# Reshaping a nanobody against a lysozyme inhibitor domain

A glutamate sits just after a pair of prolines, in an acidic loop of the C-type lysozyme inhibitor domain-containing protein from *Paramagnetospirillum marisnigri*. That loop and the neighbouring strands and turns form the site for the nanobody studied here.

Target sequence: MLGALAWPQSLAAATRNCTSDILLQCRKAGCEPPEELHSNLVIDYGRRSLTYCVGTACFEARLAVVKSQGEELIAFNGQRVQPGEPRFAGGLATIYQGGKSATVGRFEADGSASFSPMTCE

Starting nanobody: QVQLVESGGGLVQAGGSLRLSCAASGSTGRTVSFGWYRQAPGKQRELVATIFSSGNTNYADSVKGRFTISRDNAKNTVYLQMNSLKPEDTAVYYCRHTILRGFNLLPYWGQGTQVTVSS

Predicted complex (target, then binder):
Amino acid sequence: MLGALAWPQSLAAATRNCTSDILLQCRKAGCEPPEELHSNLVIDYGRRSLTYCVGTACFEARLAVVKSQGEELIAFNGQRVQPGEPRFAGGLATIYQGGKSATVGRFEADGSASFSPMTCE
Amino acid sequence: QVQLVESGGGLVQAGGSLRLSCAASGSTGRTVSFGWYRQAPGKQRELVATIFSSGNTNYADSVKGRFTISRDNAKNTVYLQMNSLKPEDTAVYYCRHTILRGFNLLPYWGQGTQVTVSS
């Protein structure tokens, strides 16, 4: 790479911060009504990592980004971040509306699926 | 194990009032919400009211202005004050409590309490 430095376009543009207060959860038997539950997603493009927190439970994961006409699809898997927490299998996030919106979803080992529509800065 | 005990149901004349209570015990996680649902014979269970840990509330359109959900954190108890009751409010009322443990959202249900509103 000419320049030899791999740094973000700007220090602020190297990260994306998204939040939500809505969590939806579905199981084989059906979906629950939406819950008000704070979550945040921080994407570090330079480090190719993300941090996802729901309430006080957080994990970090490596990511892959696929862009299509201004949208991003982010795949991630995770490891257990805290002792005693269930293993987190992985998930997907979409970034859309010019990076102002995201939707993060994950599947758990028990077969449940959880989703949060998010607002990003 | 989380246990939910509802009380306060009964028979009341139209226009009357009832107050339902739901006491939660055995919680091992962070409270996300309490809610009241109801199910009339032959119908699906429907949301009546929810109170979230933030204090925010949500009501079904059919009960807005007549029902009030509230919470006593010291007693881990949620209430449903039901005023201006109508025969259409006749149903079994169920308490629901949702907690967060790790990344898992865990709902619990009470056994239900009958509310009957006579003409």

Structures and outcomes alike are computed rather than measured, so every statement about binding is a prediction from a modelled interface. Numbering runs sequentially along each chain.

The glutamate is the target's Glu35. At the start it forms hydrogen bonds with binder Ser33 and Thr98 and a salt bridge with binder Arg96. Of the nanobody's binding loops, CDR2 meets target Glu36, while CDR3 reaches across to the strands. Each mutant is built on the working design, the best so far, and compared with it.

## Thr98→Ala

Thr98→Ala, in CDR3, makes predicted binding stronger. Threonine hydrogen-bonds to target Glu35 and rests against it, whereas alanine only grazes it. Meanwhile binder Arg96 gains contact with target Pro33, and binder Pro107 with target Glu32, so the smaller side chain may let the acidic loop settle closer. This mutant becomes the working design.

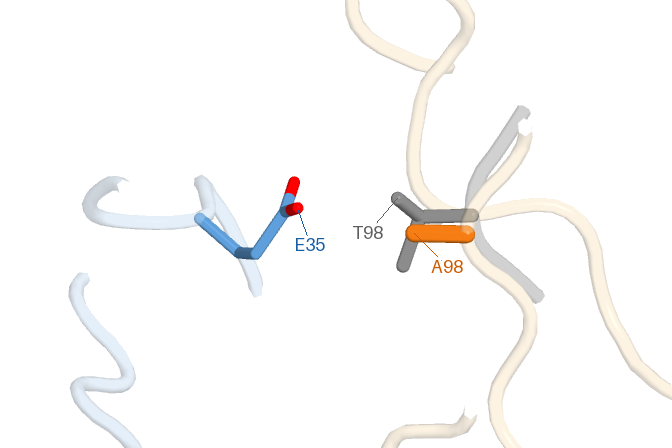
Thr98→Ala beside target Glu35, with the old side chain in gray, the new one in orange and the target's residues in blue. Only one of the repeated predictions is pictured each time, with dashes for its possible hydrogen bonds; the text follows the consensus of the predictions, so the two can differ.

## Ser54→Thr, Ala98→Leu and Leu105→Trp

With Ser54→Thr in CDR2 and Ala98→Leu and Leu105→Trp in CDR3, predicted binding is far weaker. Ser54 had hydrogen-bonded to target Glu36, Ala98 lay beside target Glu35, and Leu105 fitted against target Leu23, Gln25 and Glu35. The mutant cannot be placed reliably and is dropped. Every substitution adds bulk, so crowding is plausible, but none can be singled out.

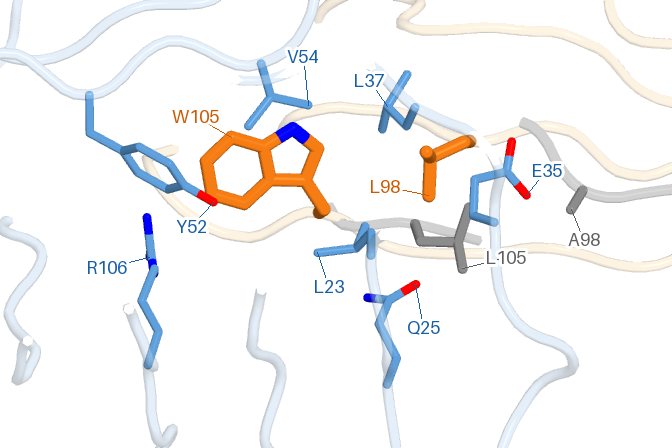
Leu105→Trp and Ala98→Leu among target Leu23, Gln25, Glu35 and Leu37.

## Arg96→Ser

Arg96→Ser, at the base of CDR3, greatly weakens predicted binding. Arginine forms salt bridges with target Glu32 and Glu35 and lies against Pro33, and without it no convincing complex emerges. A short, neutral serine presumably can neither reach these acids nor offset their charge. Arg96 stays.

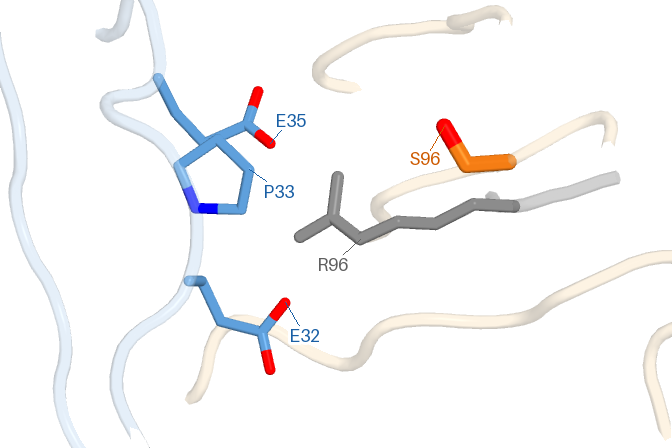
Arg96→Ser with target Glu32, Pro33 and Glu35.

## Ser33→Gly and Phe52→Tyr

Pairing Ser33→Gly in CDR1 with Phe52→Tyr in CDR2 gives much weaker predicted binding. Glycine gives up the hydrogen bond to target Glu35, while tyrosine keeps phenylalanine's contacts with Glu35 and Glu36. Binder Ala98 gains packing on Glu35, but binder Val32 loses it, and binder Leu105 no longer packs against target Gln25. The missing serine hydroxyl is a likely cause, though it is not tested alone. Neither substitution is kept.

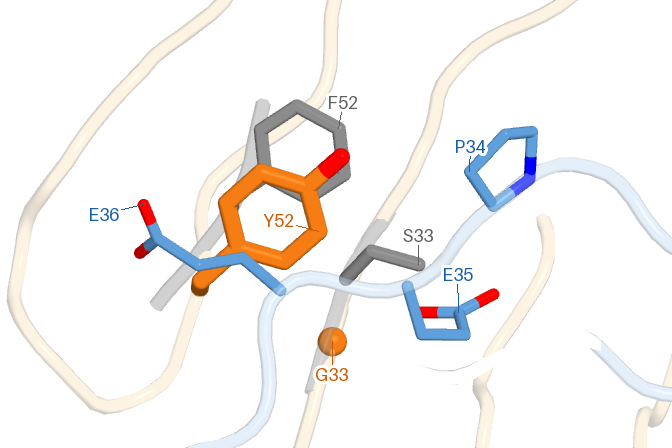
Phe52→Tyr and Ser33→Gly beside target Pro34, Glu35 and Glu36.

## Asn104→Lys

Asn104→Lys, in CDR3, leaves predicted binding about the same. Hydrogen bonds to target Gln25 and Arg27 give way to a salt bridge with target Asp110. The exchange appears to be an even one, and the working design retains asparagine.

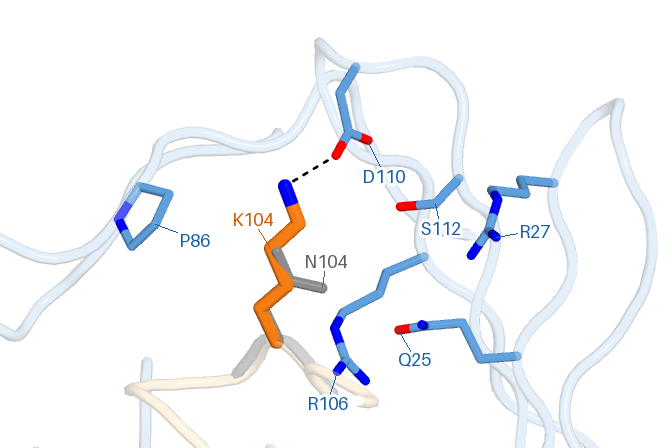
Asn104→Lys near target Gln25, Arg27 and Asp110.

## Phe52→Ile, Gly102→Asp and Phe103→Ser

When Phe52→Ile in CDR2 joins Gly102→Asp and Phe103→Ser in CDR3, predicted binding is weaker. Ile52 loses contact with target Glu35, and binder Ser54 and Asn56 lose their hydrogen bonds to target Glu36. Ser103 adds a hydrogen bond to target Arg106 but leaves Val54, Ala57 and Cys58. Asp102, like glycine, only brushes target Ala57. A loosened CDR2 may explain the decline, despite new contacts from binder Trp109 to target Glu32 and Pro33. The mutant is set aside.

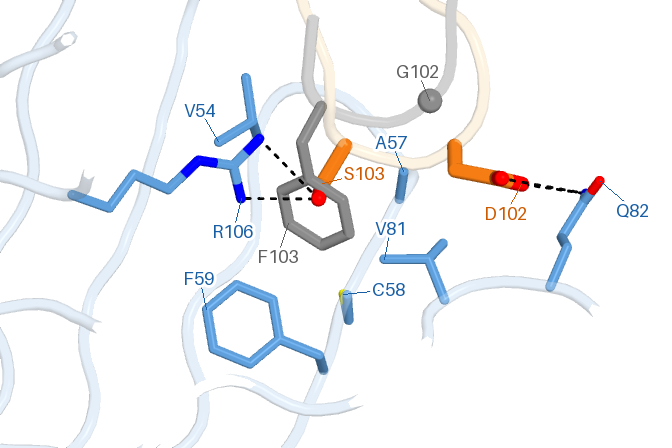
Phe103→Ser and Gly102→Asp with target Val54, Ala57, Cys58, Phe59 and Arg106.

## Ser33→His, Arg101→Leu and Asn104→Leu

Combining Ser33→His in CDR1 with Arg101→Leu and Asn104→Leu in CDR3 makes predicted binding far weaker. No dependable binding mode remains. The mutant removes the side chains that bonded to target Glu35 (Ser33) and to target Gln25 and Arg27 (Asn104), while Arg101 had no lasting partner. Histidine may be too large for serine's place, but the effects cannot be separated. None is carried forward.

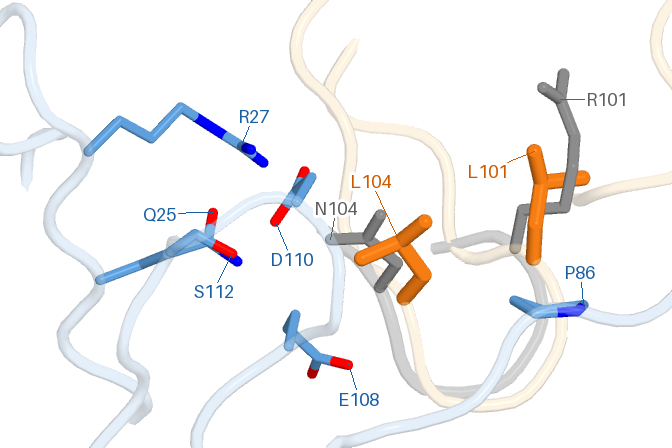
Asn104→Leu and Arg101→Leu near target Gln25, Arg27, Pro86 and Asp110.

## Ser54→Asp and Arg101→Leu

Ser54→Asp in CDR2, together with Arg101→Leu in CDR3, weakens predicted binding. Leu101 finds a contact with target Pro86, but Asp54 puts a negative charge beside target Glu36, where serine offered a hydrogen bond. Repulsion is the likely cost, and losing a positive charge near an acidic site may add to it. The working design is unchanged.

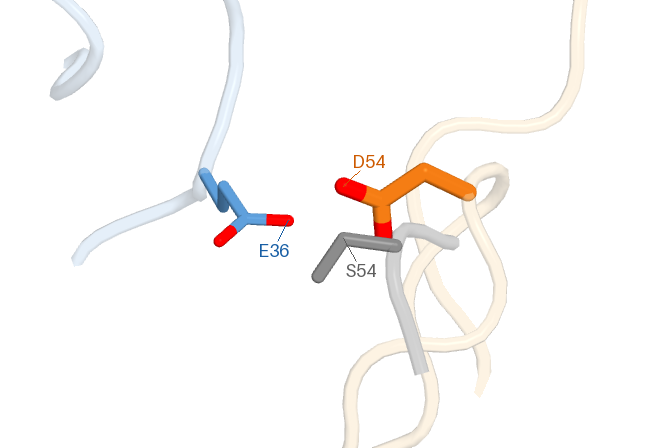
Ser54→Asp beside target Glu36.

## Arg30→Tyr and Phe52→Trp

With Arg30→Tyr in CDR1 and Phe52→Trp in CDR2, predicted binding is stronger. Arginine only skimmed target Gly55 and Thr56, whereas tyrosine lies against Leu37 and Thr56. Tryptophan keeps a ring against target Glu36 and hydrogen-bonds to Glu35, and its indole NH is a donor that phenylalanine lacks. Either substitution or both could supply the gain, and both enter the working design.

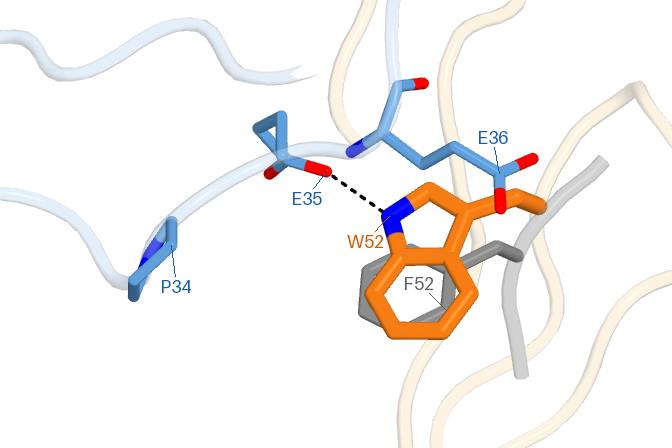
Phe52→Trp with target Pro34, Glu35 and Glu36.

## Ser33→Asp and Leu105→Met

Ser33→Asp in CDR1 plus Leu105→Met in CDR3 leaves predicted binding much weaker. Ser33 had bonded to target Glu35, and Leu105 had rested on target Gln25 and Glu35 while its backbone bonded to Gln25 and Arg27. The mutant's position on the target is uncertain, so repulsion between aspartate and Glu35 is only an inference. Both substitutions are discarded.

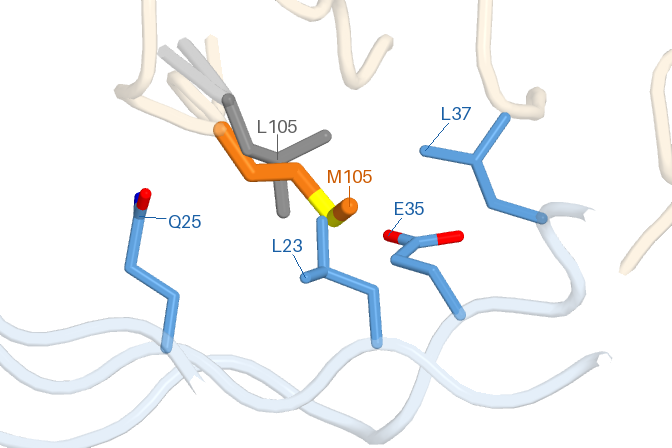
Leu105→Met, overlaid on the working design's pose, with target Leu23, Gln25, Glu35 and Leu37.

## Leu106→Phe

After Leu106→Phe in CDR3, predicted binding is essentially unchanged. The ring leans on target Arg27, which leucine hardly reached. However, binder Asn104 loses its hydrogen bond to that arginine, and binder Leu105 loses its packing against target Gln25. Gain and losses seem to cancel, and the mutant is not adopted.

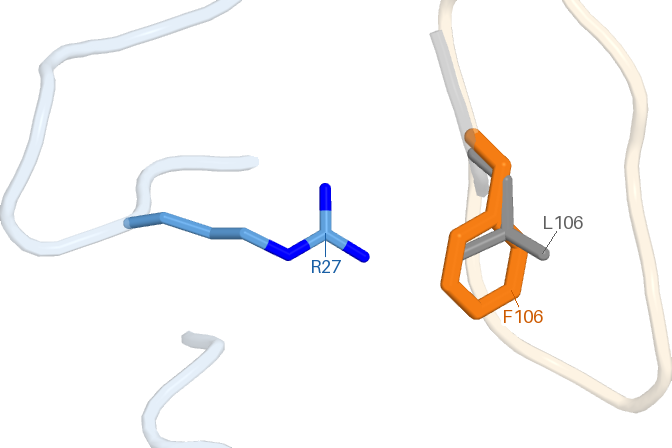
Leu106→Phe beside target Arg27.

## Tyr30→Leu

Tyr30→Leu, in CDR1, makes little difference to predicted binding. Leucine touches target Gly55 in place of Leu37 and Thr56, which suggests that this position does not need an aromatic ring. Tyrosine remains in the working design.

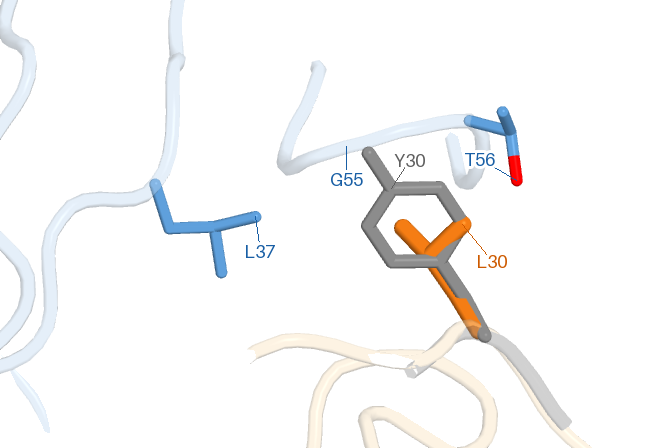
Tyr30→Leu with target Leu37, Gly55 and Thr56.

## Ser54→Lys

Ser54→Lys, in CDR2, yields weaker predicted binding. Although its charge complements target Glu36, lysine finds no stable contact. Serine's hydrogen bond disappears, as does the packing of binder Asn56 on Glu36, and a new bond from binder Asn104 to target Gln25 does not compensate. Since aspartate also fares poorly here, a short, well-placed donor seems to matter more than charge. Ser54 stays.

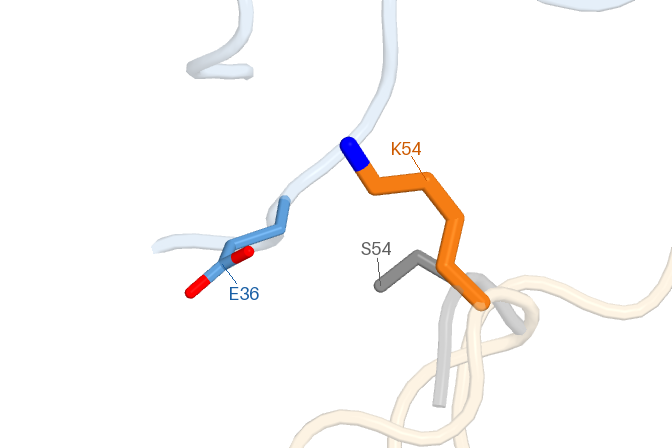
Ser54→Lys beside target Glu36.

## Tyr30→Leu and Phe103→Met

With Tyr30→Leu in CDR1 and Phe103→Met in CDR3, predicted binding holds about level. Leu30 just grazes target Thr56. Flexible methionine covers much of phenylalanine's hydrophobic patch, trades target Cys58 for Tyr52 and Phe88, and keeps the backbone hydrogen bond to target Arg106. Binder Asn104 also gains a bond to target Gln25. Both positions appear tolerant, but the working design stands.

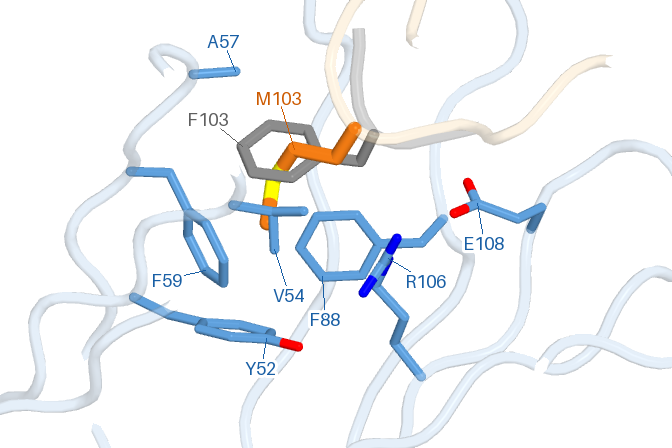
Phe103→Met among target Tyr52, Val54, Ala57, Phe59, Phe88 and Arg106.

## Asn56→Trp and Leu100→Tyr

Introducing Asn56→Trp in CDR2 and Leu100→Tyr in CDR3 sharply weakens predicted binding. Asparagine had hydrogen-bonded to target Glu36, and leucine had nestled against target Leu37 and Val54. No trustworthy arrangement is found for the mutant, perhaps because one or both rings are too large to fit. It is not kept.

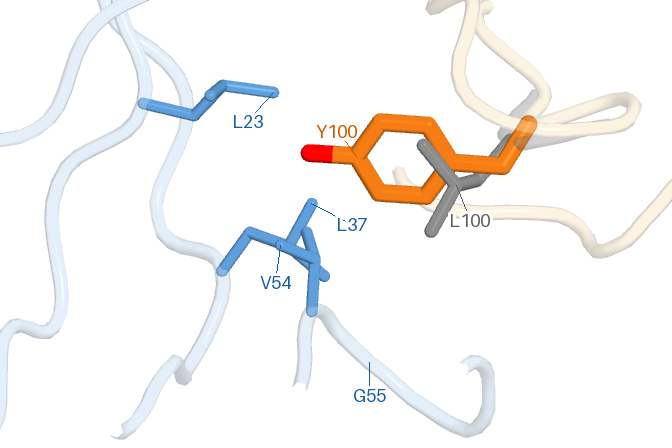
Leu100→Tyr, overlaid on the working design's pose, with target Leu23, Leu37, Val54 and Gly55.

## Phe103→Ser, Asn104→Thr and Leu106→Phe

The CDR3 substitutions Phe103→Ser, Asn104→Thr and Leu106→Phe together make predicted binding stronger. Ser103 leaves the hydrophobic patch but keeps its backbone bond to target Arg106 and adds a further hydrogen bond there. Thr104 trades bonds to target Arg27 and Asp110 for glancing contacts, Phe106 only brushes those same residues, and binder Leu105 loses packing against target Gln25.

These contacts do not readily explain the gain. Leu106→Phe alone is neutral and Phe103→Ser also occurs in a weaker mutant, so context may matter. All three join the working design.

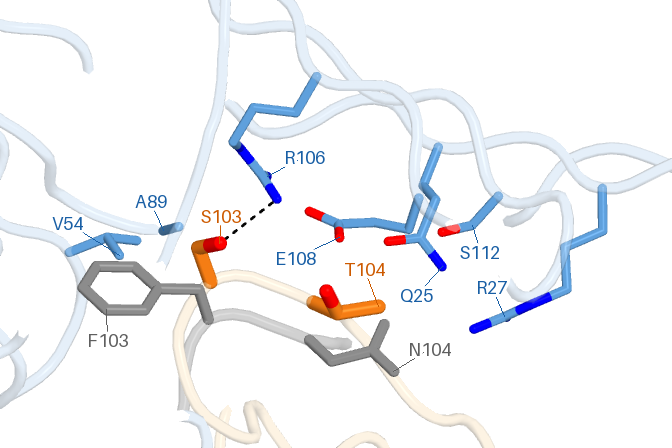
Phe103→Ser and Asn104→Thr near target Gln25, Arg27, Val54 and Arg106.

## Leu100→Pro and Arg101→Gln

With Leu100→Pro and Arg101→Gln in CDR3, predicted binding is far weaker. The mutant has no well-defined placement and is rejected. Arg101 had scarcely touched target Pro86, whereas Leu100 had covered target Leu37 and Val54. Proline is therefore the likelier cause, since it shortens that hydrophobic reach and constrains the backbone.

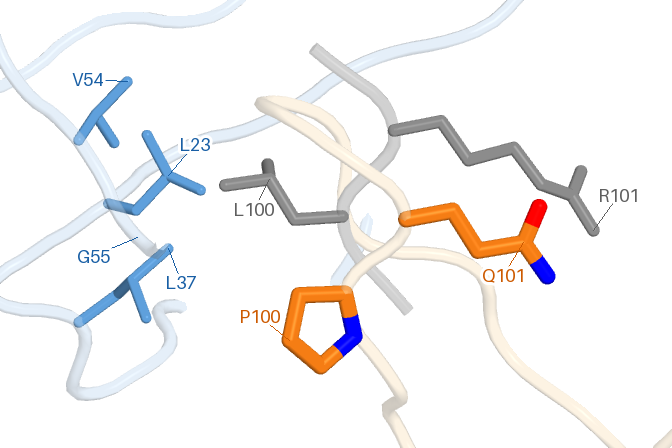
Leu100→Pro and Arg101→Gln with target Leu23, Leu37, Val54 and Gly55.

## The resulting design

The best design carries Arg30→Tyr, Phe52→Trp, Thr98→Ala, Phe103→Ser, Asn104→Thr and Leu106→Phe. Its predicted binding is far stronger than that of the starting nanobody, and its interface is modelled with confidence.

Final sequence: QVQLVESGGGLVQAGGSLRLSCAASGSTGYTVSFGWYRQAPGKQRELVATIWSSGNTNYADSVKGRFTISRDNAKNTVYLQMNSLKPEDTAVYYCRHAILRGSTLFPYWGQGTQVTVSS

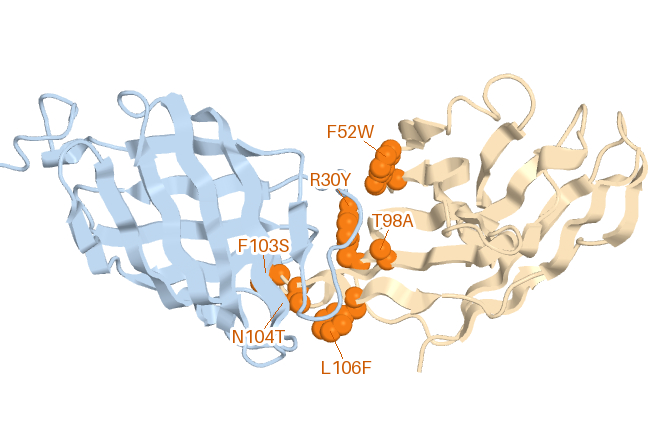
The final complex, with the target in pale blue, the binder in pale orange and the side chains that differ from the start as orange spheres.

## What this target wants from a binder

The predictions favor surrounding the target's acidic loop with precisely placed partners. Binder Arg96 supplies a long, positive side chain for target Glu32 and Glu35. A small hydroxyl at binder position 33 and an aromatic donor at 52 also engage Glu35, while the short, polar Ser54 and Asn56 hold target Glu36. At binder position 98, a small alanine is preferred to threonine, even at the price of a hydrogen bond.

Beside this polar core, the predictions favor leucines at binder positions 100 and 105, the first against target Leu37 and Val54 and the second against target Leu23. The backbone at binder 103 bonds to target Arg106, and that at 105 to target Gln25 and Arg27. Side chains at binder 30, 103, 104 and 106 have more freedom to vary.

The changes to avoid are removing Arg96 and placing either charge at binder position 54. Mutants with several substitutions also argue, less directly, against replacing Ser33 or Leu100 and against adding bulk at binder positions 56, 98 and 105.